The target was 2-amino-4-hydroxy-6-hydroxymethyldihydropteridine pyrophosphokinase from Gemmatimonadota.

Target sequence: MSTRVTGASRTLSDSIAPVRDVAYIALGSNLGDRAAHLAAGRAALEALPDSRILALSKVEETLPLDESPQEPYLNQMVALDTTLAPRQLLEALLDIERAEGRVRSTRWAPRTLDLDIVKFEEQTVREPDFVVPHPELPNRDFWRRELAEVRVTR

Starting minibinder sequence: MKNPKEKLAEVIGEEAKNEEEAKELGEKIKKKLGADSLEMKPVKVGDSESVDLFYFYFEKDGDYAFIELSAKEKKVVAWGYKEK

Computed backbone of the complex, before any changes:
């Protein structure tokens, strides 16, 4: 609720539509039935409060970045329309990863399902444990390709 | 809906070869869940010219169920459920 705050410091709540933003979420999996894990991730995103999937990239397979013995990743980008704030979305994504059986024992551990916030509209977030746009966006060309496939213009 | 997660889990792998079979499958699942409503939404990924997925939405008393059918694999590949 926007209580009538003084017009100087208050947002223009009565003249502005409720804010919905588009979050761009990268899904990745390199363990088990990777396609099934991506599908479970999509279903979980669709089930988030006041959220809906607007667009999906094609699924793309990539090799692990180093000499890790891990299996190749399947990757997909999702454009998610949501009223969740970036921190709320991050917490929801962590819960989804945990429910899908993510193992966080080492940095080389296989990943049943990874969910990363790549972009959140044109917002920036700079917190000790949470940065948006994702710091790896400049380094991951498949994210940039997939993002181009699902970019929503407002 | 009674026992919705068990019922949804049972439909993983059920087949539908085309849009008409997808609609029939959606109605079958609606009955299985005891849902009041069903909406089916075809989805294209990327710049595809053909439908890649069918999303099914089921509702009863504020509860919401979701099914994803892959047009390429011709089968149900995921489900979700949200209580009111």
């Amino acid at each position: 609720m926007s209580t009538r705050v003084t017009g100087a410091s208050r947002t223009l709540s009565d003249s502005i539509a409720p804010v919905r933003d588009v979050a761009y979420i990268a899904l990745g999996s390199n363990l088990g039935d990777r396609a099934a894990h991506l599908a479970a991730g999509r279903a979980a995103l669709e089930a988030l409060p006041d959220s809906r999937i607007l667009a999906l990239s094609k699924v793309e397979e990539t090799l692990p970045l180093d000499e890790s013995p891990q299996e190749p990743y399947l990757n997909q980008m999702v454009a998610l329309d949501t009223t969740l704030a970036p921190r709320q979305l991050l917490e929801a994504l962590l819960d989804i990863e945990r429910a899908e059986g993510r193992v966080r024992s080492t940095r080389w551990a296989p990943r049943t399902l990874d969910l990363d916030i790549v972009k959140f509209e044109e917002q920036t977030v700079r917190e000790p444990d949470f940065v948006v746009p994702h710091p790896e966006l400049p380094n991951r060309d498949f994210w940039r390709r997939e993002l181009a496939e699902v970019r929503v213009t407002r | 809906m009674k026992n919705p997660k068990e019922k949804l889990a049972e439909v993983i792998g059920e087949e539908a070869k085309n849009e008409e079979e997808a609609k029939e499958l959606g109605e079958k699942i609606k009955k299985k869940l005891g849902a009041d409503s069903l909406e089916m939404k075809p989805v294209k990924v990327g710049d595809s010219e053909s439908v890649d997925l069918f999303y099914f939405y089921f509702e009863k008393d504020g509860d919401y169920a979701f099914i994803e059918l892959s047009a390429k694999e011709k089968k149900v590949v995921a489900w979700g459920y949200k209580e009111k």

All structures and outcomes here are computed predictions, untested by experiment.

## Candidate 1: position 46

Changing binder glycine 46 to methionine sharply reduced predicted binding. In the starting design, this loop glycine made a backbone-to-backbone hydrogen bond with target Leu56; with methionine, the binder could not be placed reliably. Glycine allows backbone angles that other residues resist, and the loop may have needed that freedom.

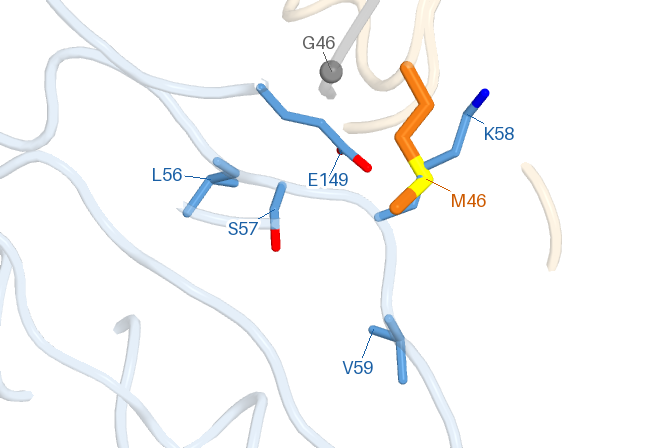
Glycine 46 to methionine, overlaid on the earlier pose near target Leu56 to Val59, with the old residue gray, the new one orange and target residues blue. Throughout, dashed lines are the polar contacts of just the one model drawn; only those that persist from model to model count as bonds in the text.

## Candidate 2: position 45

With valine 45 changed to lysine in the same loop, predicted affinity fell steeply. The valine had rested against target Leu56 and Lys58, and no convincing complex formed without it. Lysine probably spoiled a nonpolar contact while bringing two positive charges together.

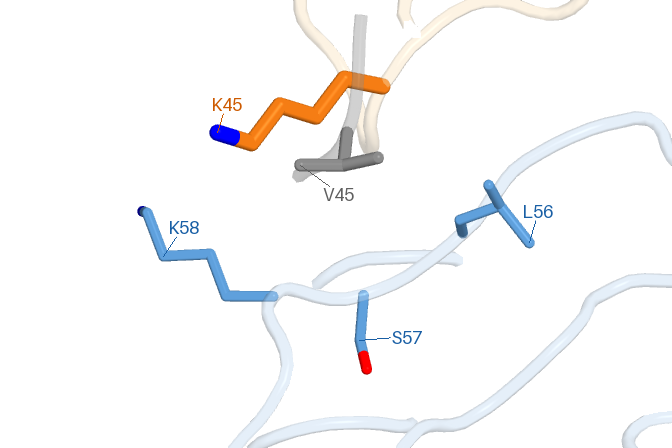
Valine 45 to lysine beside target Leu56, Ser57 and Lys58.

## Candidate 3: position 41

Lysine 41 to threonine, in the binder's first strand, was predicted to bind far worse. The binding mode became uncertain, yet the lysine had made no consistent contact with the target, so the contacts did not explain the loss.

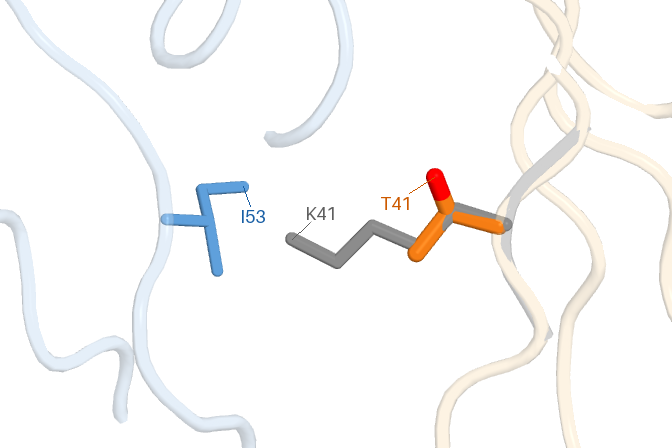
Lysine 41 to threonine, overlaid on the earlier pose near target Ile53.

## Candidate 4: positions 66 and 82

Phenylalanine 66 to tryptophan and lysine 82 to asparagine together greatly reduced predicted binding. On the binder's third strand, Phe66 had lain against Ala43 and Glu46 of a target helix, while Lys82 on its fourth only grazed target Ala47 to Asp50. The variant had no dependable placement. Tryptophan may have been too bulky, but neither edit was tried alone.

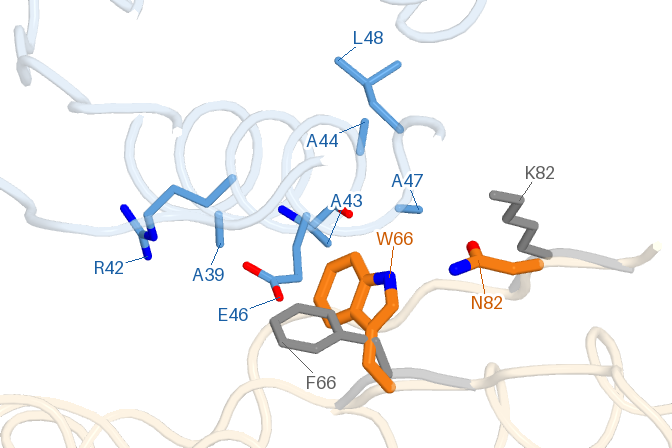
Phenylalanine 66 to tryptophan and lysine 82 to asparagine, overlaid on the earlier pose near target Ala43, Glu46 and Ala47.

## Candidate 5: position 41

The candidate carrying lysine 41 to histidine was expected to be a weaker binder, leaving the starting design as the current lead. The drop was smaller than with threonine, although the complex was again poorly defined and no steady lysine contact accounted for it.

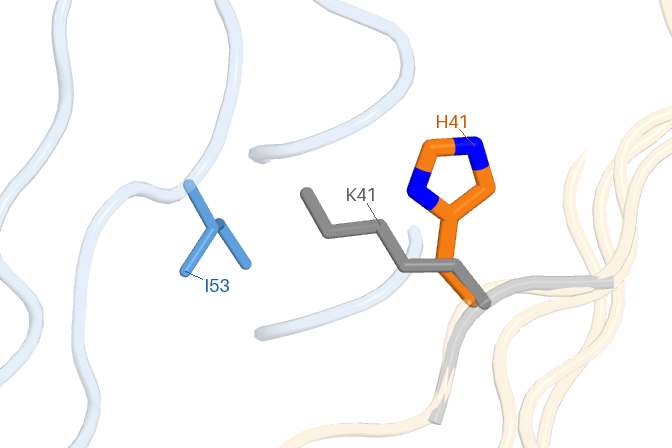
Lysine 41 to histidine, overlaid on the earlier pose near target Ile53.

## Candidate 6: positions 53 and 66

Leucine 53 to tyrosine, paired with phenylalanine 66 to valine, improved predicted binding. On the binder's second strand, leucine had scarcely reached target Arg42 and Leu56; tyrosine packed against both and hydrogen-bonded to the arginine. The smaller binder Val66 kept contact with target Glu46 and exchanged target Ala43 for Ala47.

Nearby, binder Tyr55 settled against target Glu46, and binder Lys41 formed a salt bridge with that glutamate while approaching the like-charged target Arg52. The sheet seemed to fit the helix better, though the credit could not be divided between the edits. Both were carried forward in the current lead.

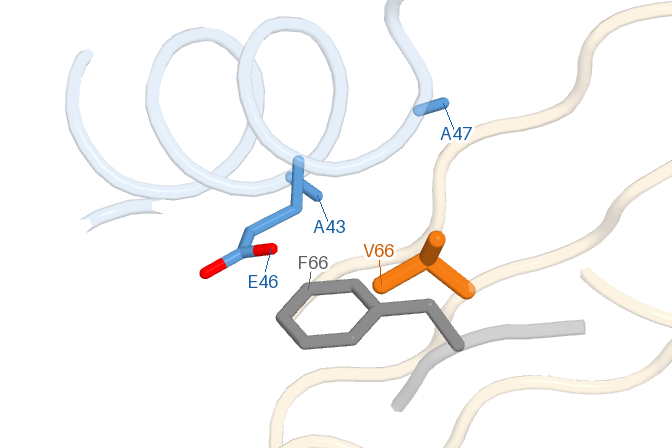
Phenylalanine 66 to valine beside target Ala43, Glu46 and Ala47.

## Candidate 7: position 55

When tyrosine 55 was changed to arginine, predicted affinity fell far below that of the current lead. This second-strand ring had covered target Glu46 and Ile53, and the variant found no clear position on the target. Although arginine could in principle pair with the glutamate, the broad aromatic surface apparently mattered more.

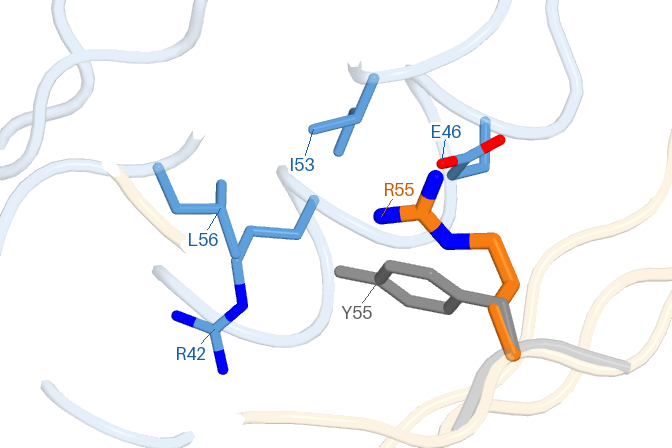
Tyrosine 55 to arginine, overlaid on the earlier pose near target Glu46 and Ile53.

## Candidate 8: position 68

Glutamate 68 to tyrosine, on the third strand, was predicted to bind much worse. The glutamate had formed a salt bridge with target Arg42, and its replacement left the complex unresolved. A bulky neutral ring presumably could not stand in for the negative charge.

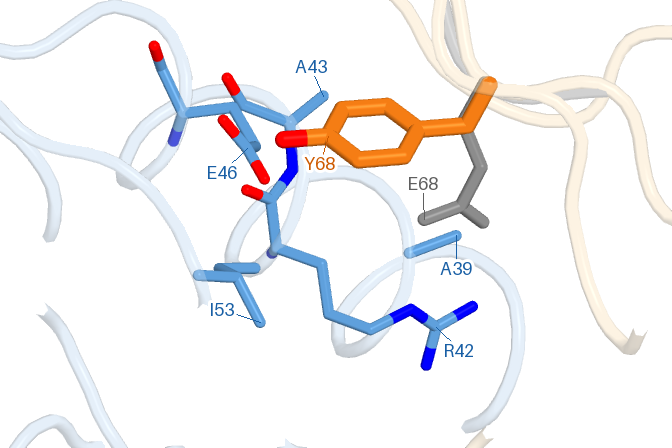
Glutamate 68 to tyrosine, overlaid on the earlier pose near target Ala39, Arg42 and Ala43.

## Candidate 9: position 68

Changing glutamate 68 to aspartate strongly reduced predicted binding, and no reliable complex emerged. Aspartate kept the charge but was one methylene shorter, suggesting that the bridge to target Arg42 depended on reach and geometry as well.

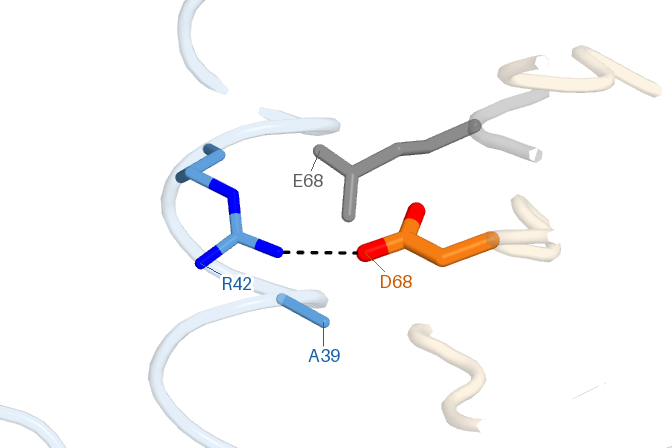
Glutamate 68 to aspartate beside target Ala39 and Arg42.

## Candidate 10: position 43

With valine 43 changed to leucine on the first strand, predicted affinity rose. Valine had contacted only target Leu56, whereas leucine reached target Ile53 too. That wider hydrophobic contact probably outweighed the loss of packing between binder Val45 and target Ser57. The edit joined the current lead.

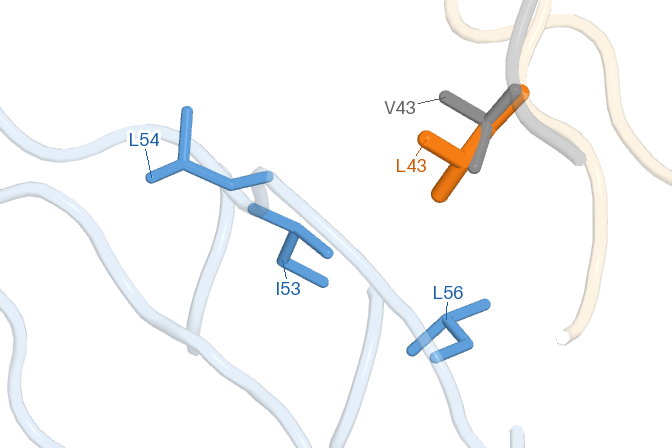
Valine 43 to leucine beside target Ile53, Leu54 and Leu56.

## Candidate 11: position 78

Alanine 78 to isoleucine was expected to give a far weaker binder. The fourth-strand alanine had sat against target Ala39, and the variant could not be positioned with confidence. Two facing methyl groups imply a close approach, likely with no room for a branched side chain.

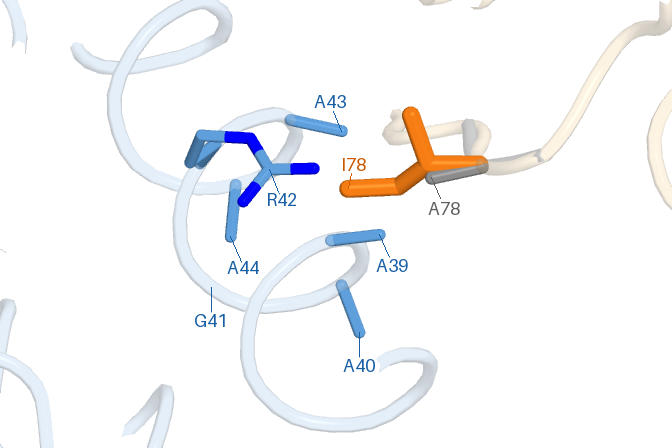
Alanine 78 to isoleucine, overlaid on the earlier pose near target Ala39 to Ala44.

## Candidate 12: positions 46 and 68

Combining glycine 46 to leucine with glutamate 68 to aspartate severely reduced predicted binding. The original residues had supplied the backbone hydrogen bond to target Leu56 and the bridge to target Arg42, and the new complex was ill-defined. Aspartate alone had already been very damaging, so leucine's share was unclear.

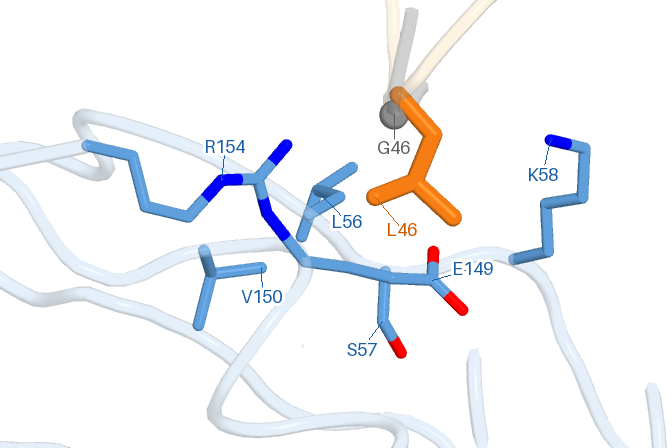
Glycine 46 to leucine, overlaid on the earlier pose near target Leu56, Glu149 and Val150.

## Candidate 13: position 80

Glycine 80 to isoleucine, on the fourth strand, was predicted to bind worse. Isoleucine packed against target Ala43 and Ala47, which glycine had only skimmed. Binder Tyr64 also gained a hydrogen bond to the backbone of target Ala47, but binder Tyr57 lost contact with target Arg52. The added bulk may have shifted the sheet, although the contacts gave no clear explanation.

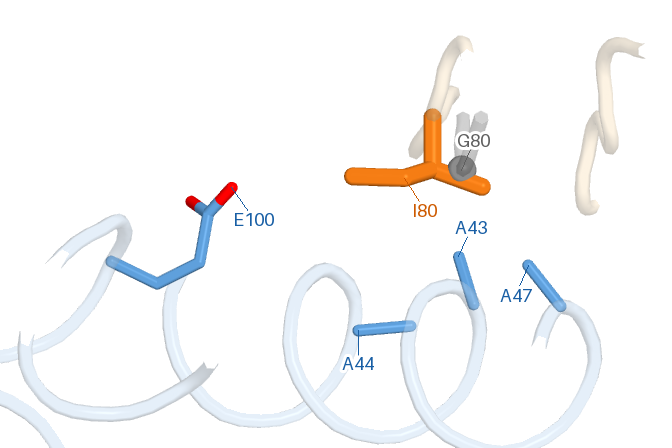
Glycine 80 to isoleucine beside target Ala43, Ala44 and Ala47.

## Candidate 14: position 53

On changing tyrosine 53 to tryptophan, predicted affinity fell sharply. Tryptophan still lay against target Arg42 and Leu56 but made no hydrogen bond to the arginine. Target Ile53 gained contact with binder Tyr55 and lost it with binder Leu43, while binder Val45 came away from target Leu56. Both the missing hydroxyl and the disturbed neighbors plausibly contributed.

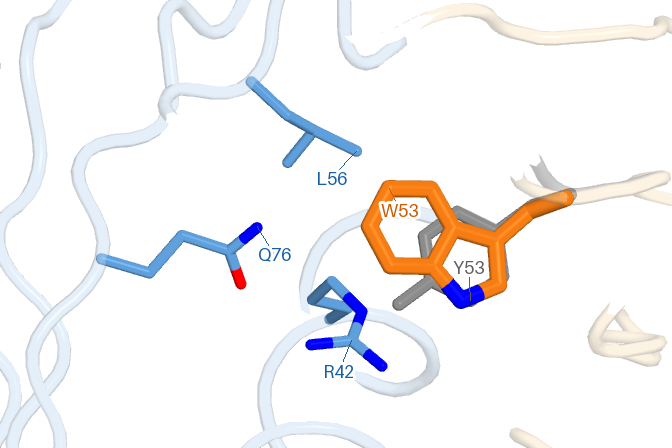
Tyrosine 53 to tryptophan beside target Arg42, Leu56 and Gln76.

## Candidate 15: position 46

Glycine 46 to glutamate reduced predicted binding. The backbone hydrogen bond to target Leu56 survived and the new side chain met target Glu149 and Val150, but binder Tyr57 lost its packing against target Arg52. Like charges may have repelled, though a loop that prefers glycine would also account for the methionine result.

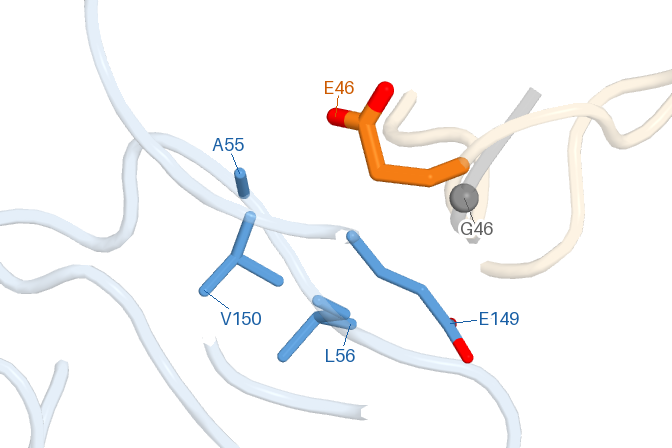
Glycine 46 to glutamate beside target Leu56, Glu149 and Val150.

## Candidate 16: position 41

Lysine 41 to arginine was predicted to bind better. In the current lead, the lysine sat near the positive target Arg52 and no longer showed a salt bridge. Arginine had the same neighbor, but bridged to target Glu46 and hydrogen-bonded to the backbone of target Ile53. Binder Val45 also regained contact with target Ser57.

Arginine's length and multiple hydrogen-bond donors probably let it engage both partners, which the shorter threonine and histidine would struggle to do. This edit was kept.

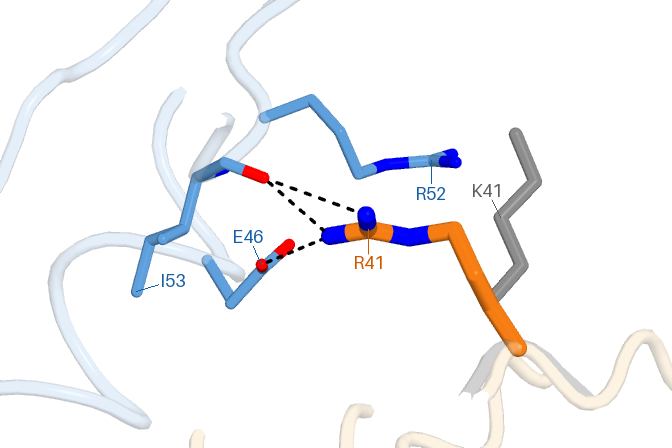
Lysine 41 to arginine beside target Glu46, Arg52 and Ile53.

## Candidate 17: position 68

With glutamate 68 changed to glutamine, the design was expected to be a much weaker binder, and its placement became doubtful. Glutamine had the reach to meet target Arg42 but lacked the charge. Taken with aspartate, this suggested that the position needed both.

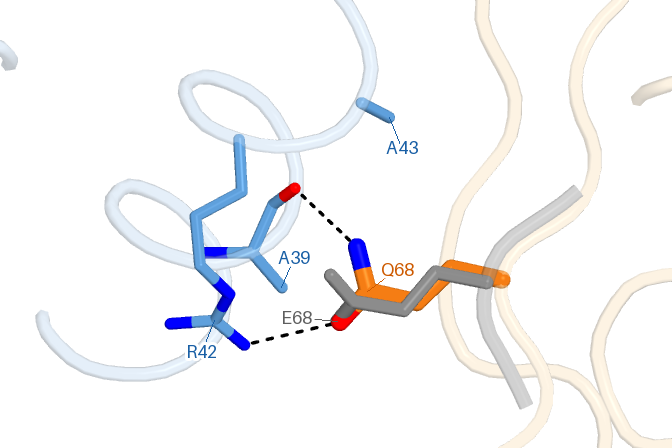
Glutamate 68 to glutamine beside target Ala39, Arg42 and Ala43.

## Candidate 18: position 55

Tyrosine 55 to arginine, now in a binder containing Leu43 and Arg41, greatly reduced predicted binding. The ring had rested on target Glu46, and again no well-defined complex formed without it, supporting the idea that its packing mattered more than an opposite charge.

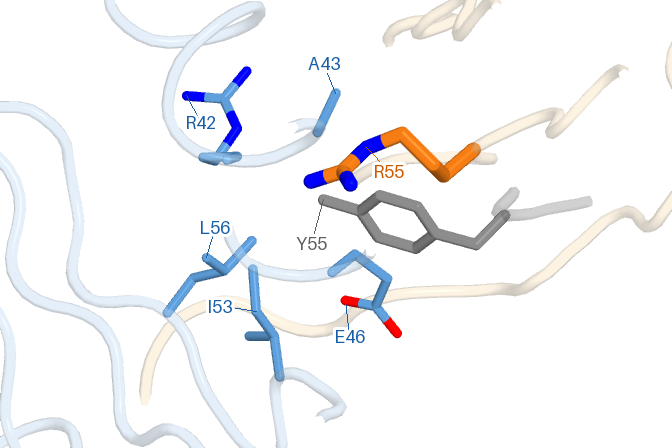
Tyrosine 55 to arginine beside target Arg42, Glu46 and Ile53.

## Candidate 19: positions 43 and 55

Leucine 43 to phenylalanine together with tyrosine 55 to arginine was predicted to bind far worse. The leucine had touched target Ile53 and Leu56, and the tyrosine target Glu46; the variant had no trustworthy binding mode. Because arginine alone caused a large loss, little could be concluded about phenylalanine.

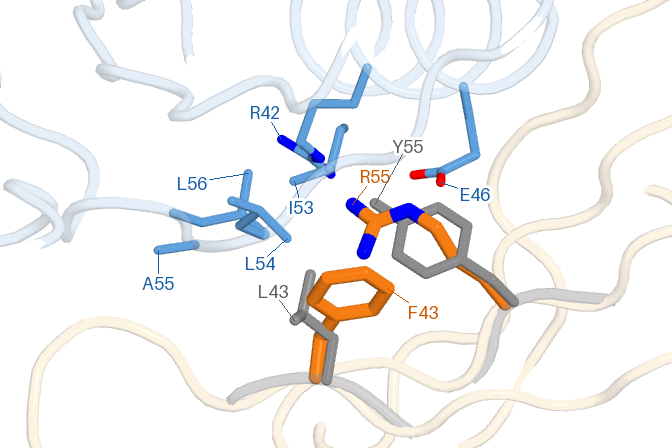
Leucine 43 to phenylalanine and tyrosine 55 to arginine beside target Glu46, Ile53 and Leu56.

## What the target wants from a binder

Candidate 16 was the best overall, with a confidently modelled interface and predicted binding far better than the start. It carried lysine 41 to arginine, valine 43 to leucine, leucine 53 to tyrosine and phenylalanine 66 to valine.

Final sequence: MKNPKEKLAEVIGEEAKNEEEAKELGEKIKKKLGADSLEMRPLKVGDSESVDYFYFYFEKDGDYAVIELSAKEKKVVAWGYKEK

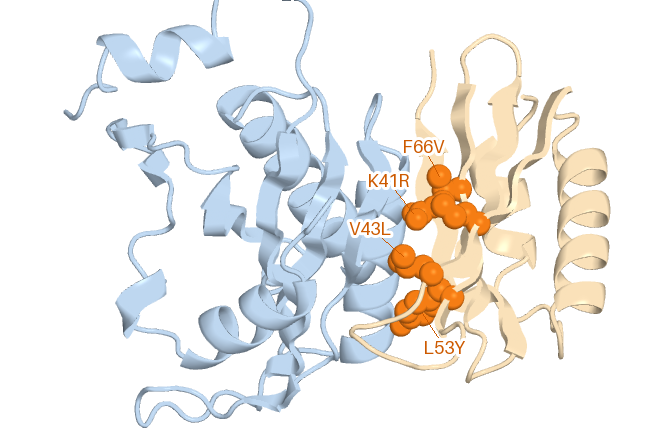
The final complex, with the target pale blue, the binder pale orange and side chains that differ from the start as orange spheres.

The predictions favored long, complementary charges facing the target helix: binder Glu68 for target Arg42, and binder Arg41 for target Glu46. Tyrosines flanked those pairs, with binder Tyr53 hydrogen-bonding to the target arginine, and binder Tyr55 and Tyr57 covering the target glutamate. Binder Tyr57 also hydrogen-bonded to it, and binder Glu39 bridged to target Arg52, though neither position was varied.

Along target Ile53 to Lys58, the models favored aliphatic side chains at binder positions 43 and 45, followed by glycine at 46 for the backbone hydrogen bond. Opposite the helix's alanines, they favored small residues: binder Ala78, Gly80 and, less certainly, Val66. The changes to avoid, by these predictions, were added bulk at binder positions 46, 78 or 80, positive charge at 45 or 55, threonine or histidine at 41, tryptophan at 53, and any loss of length or charge at 68.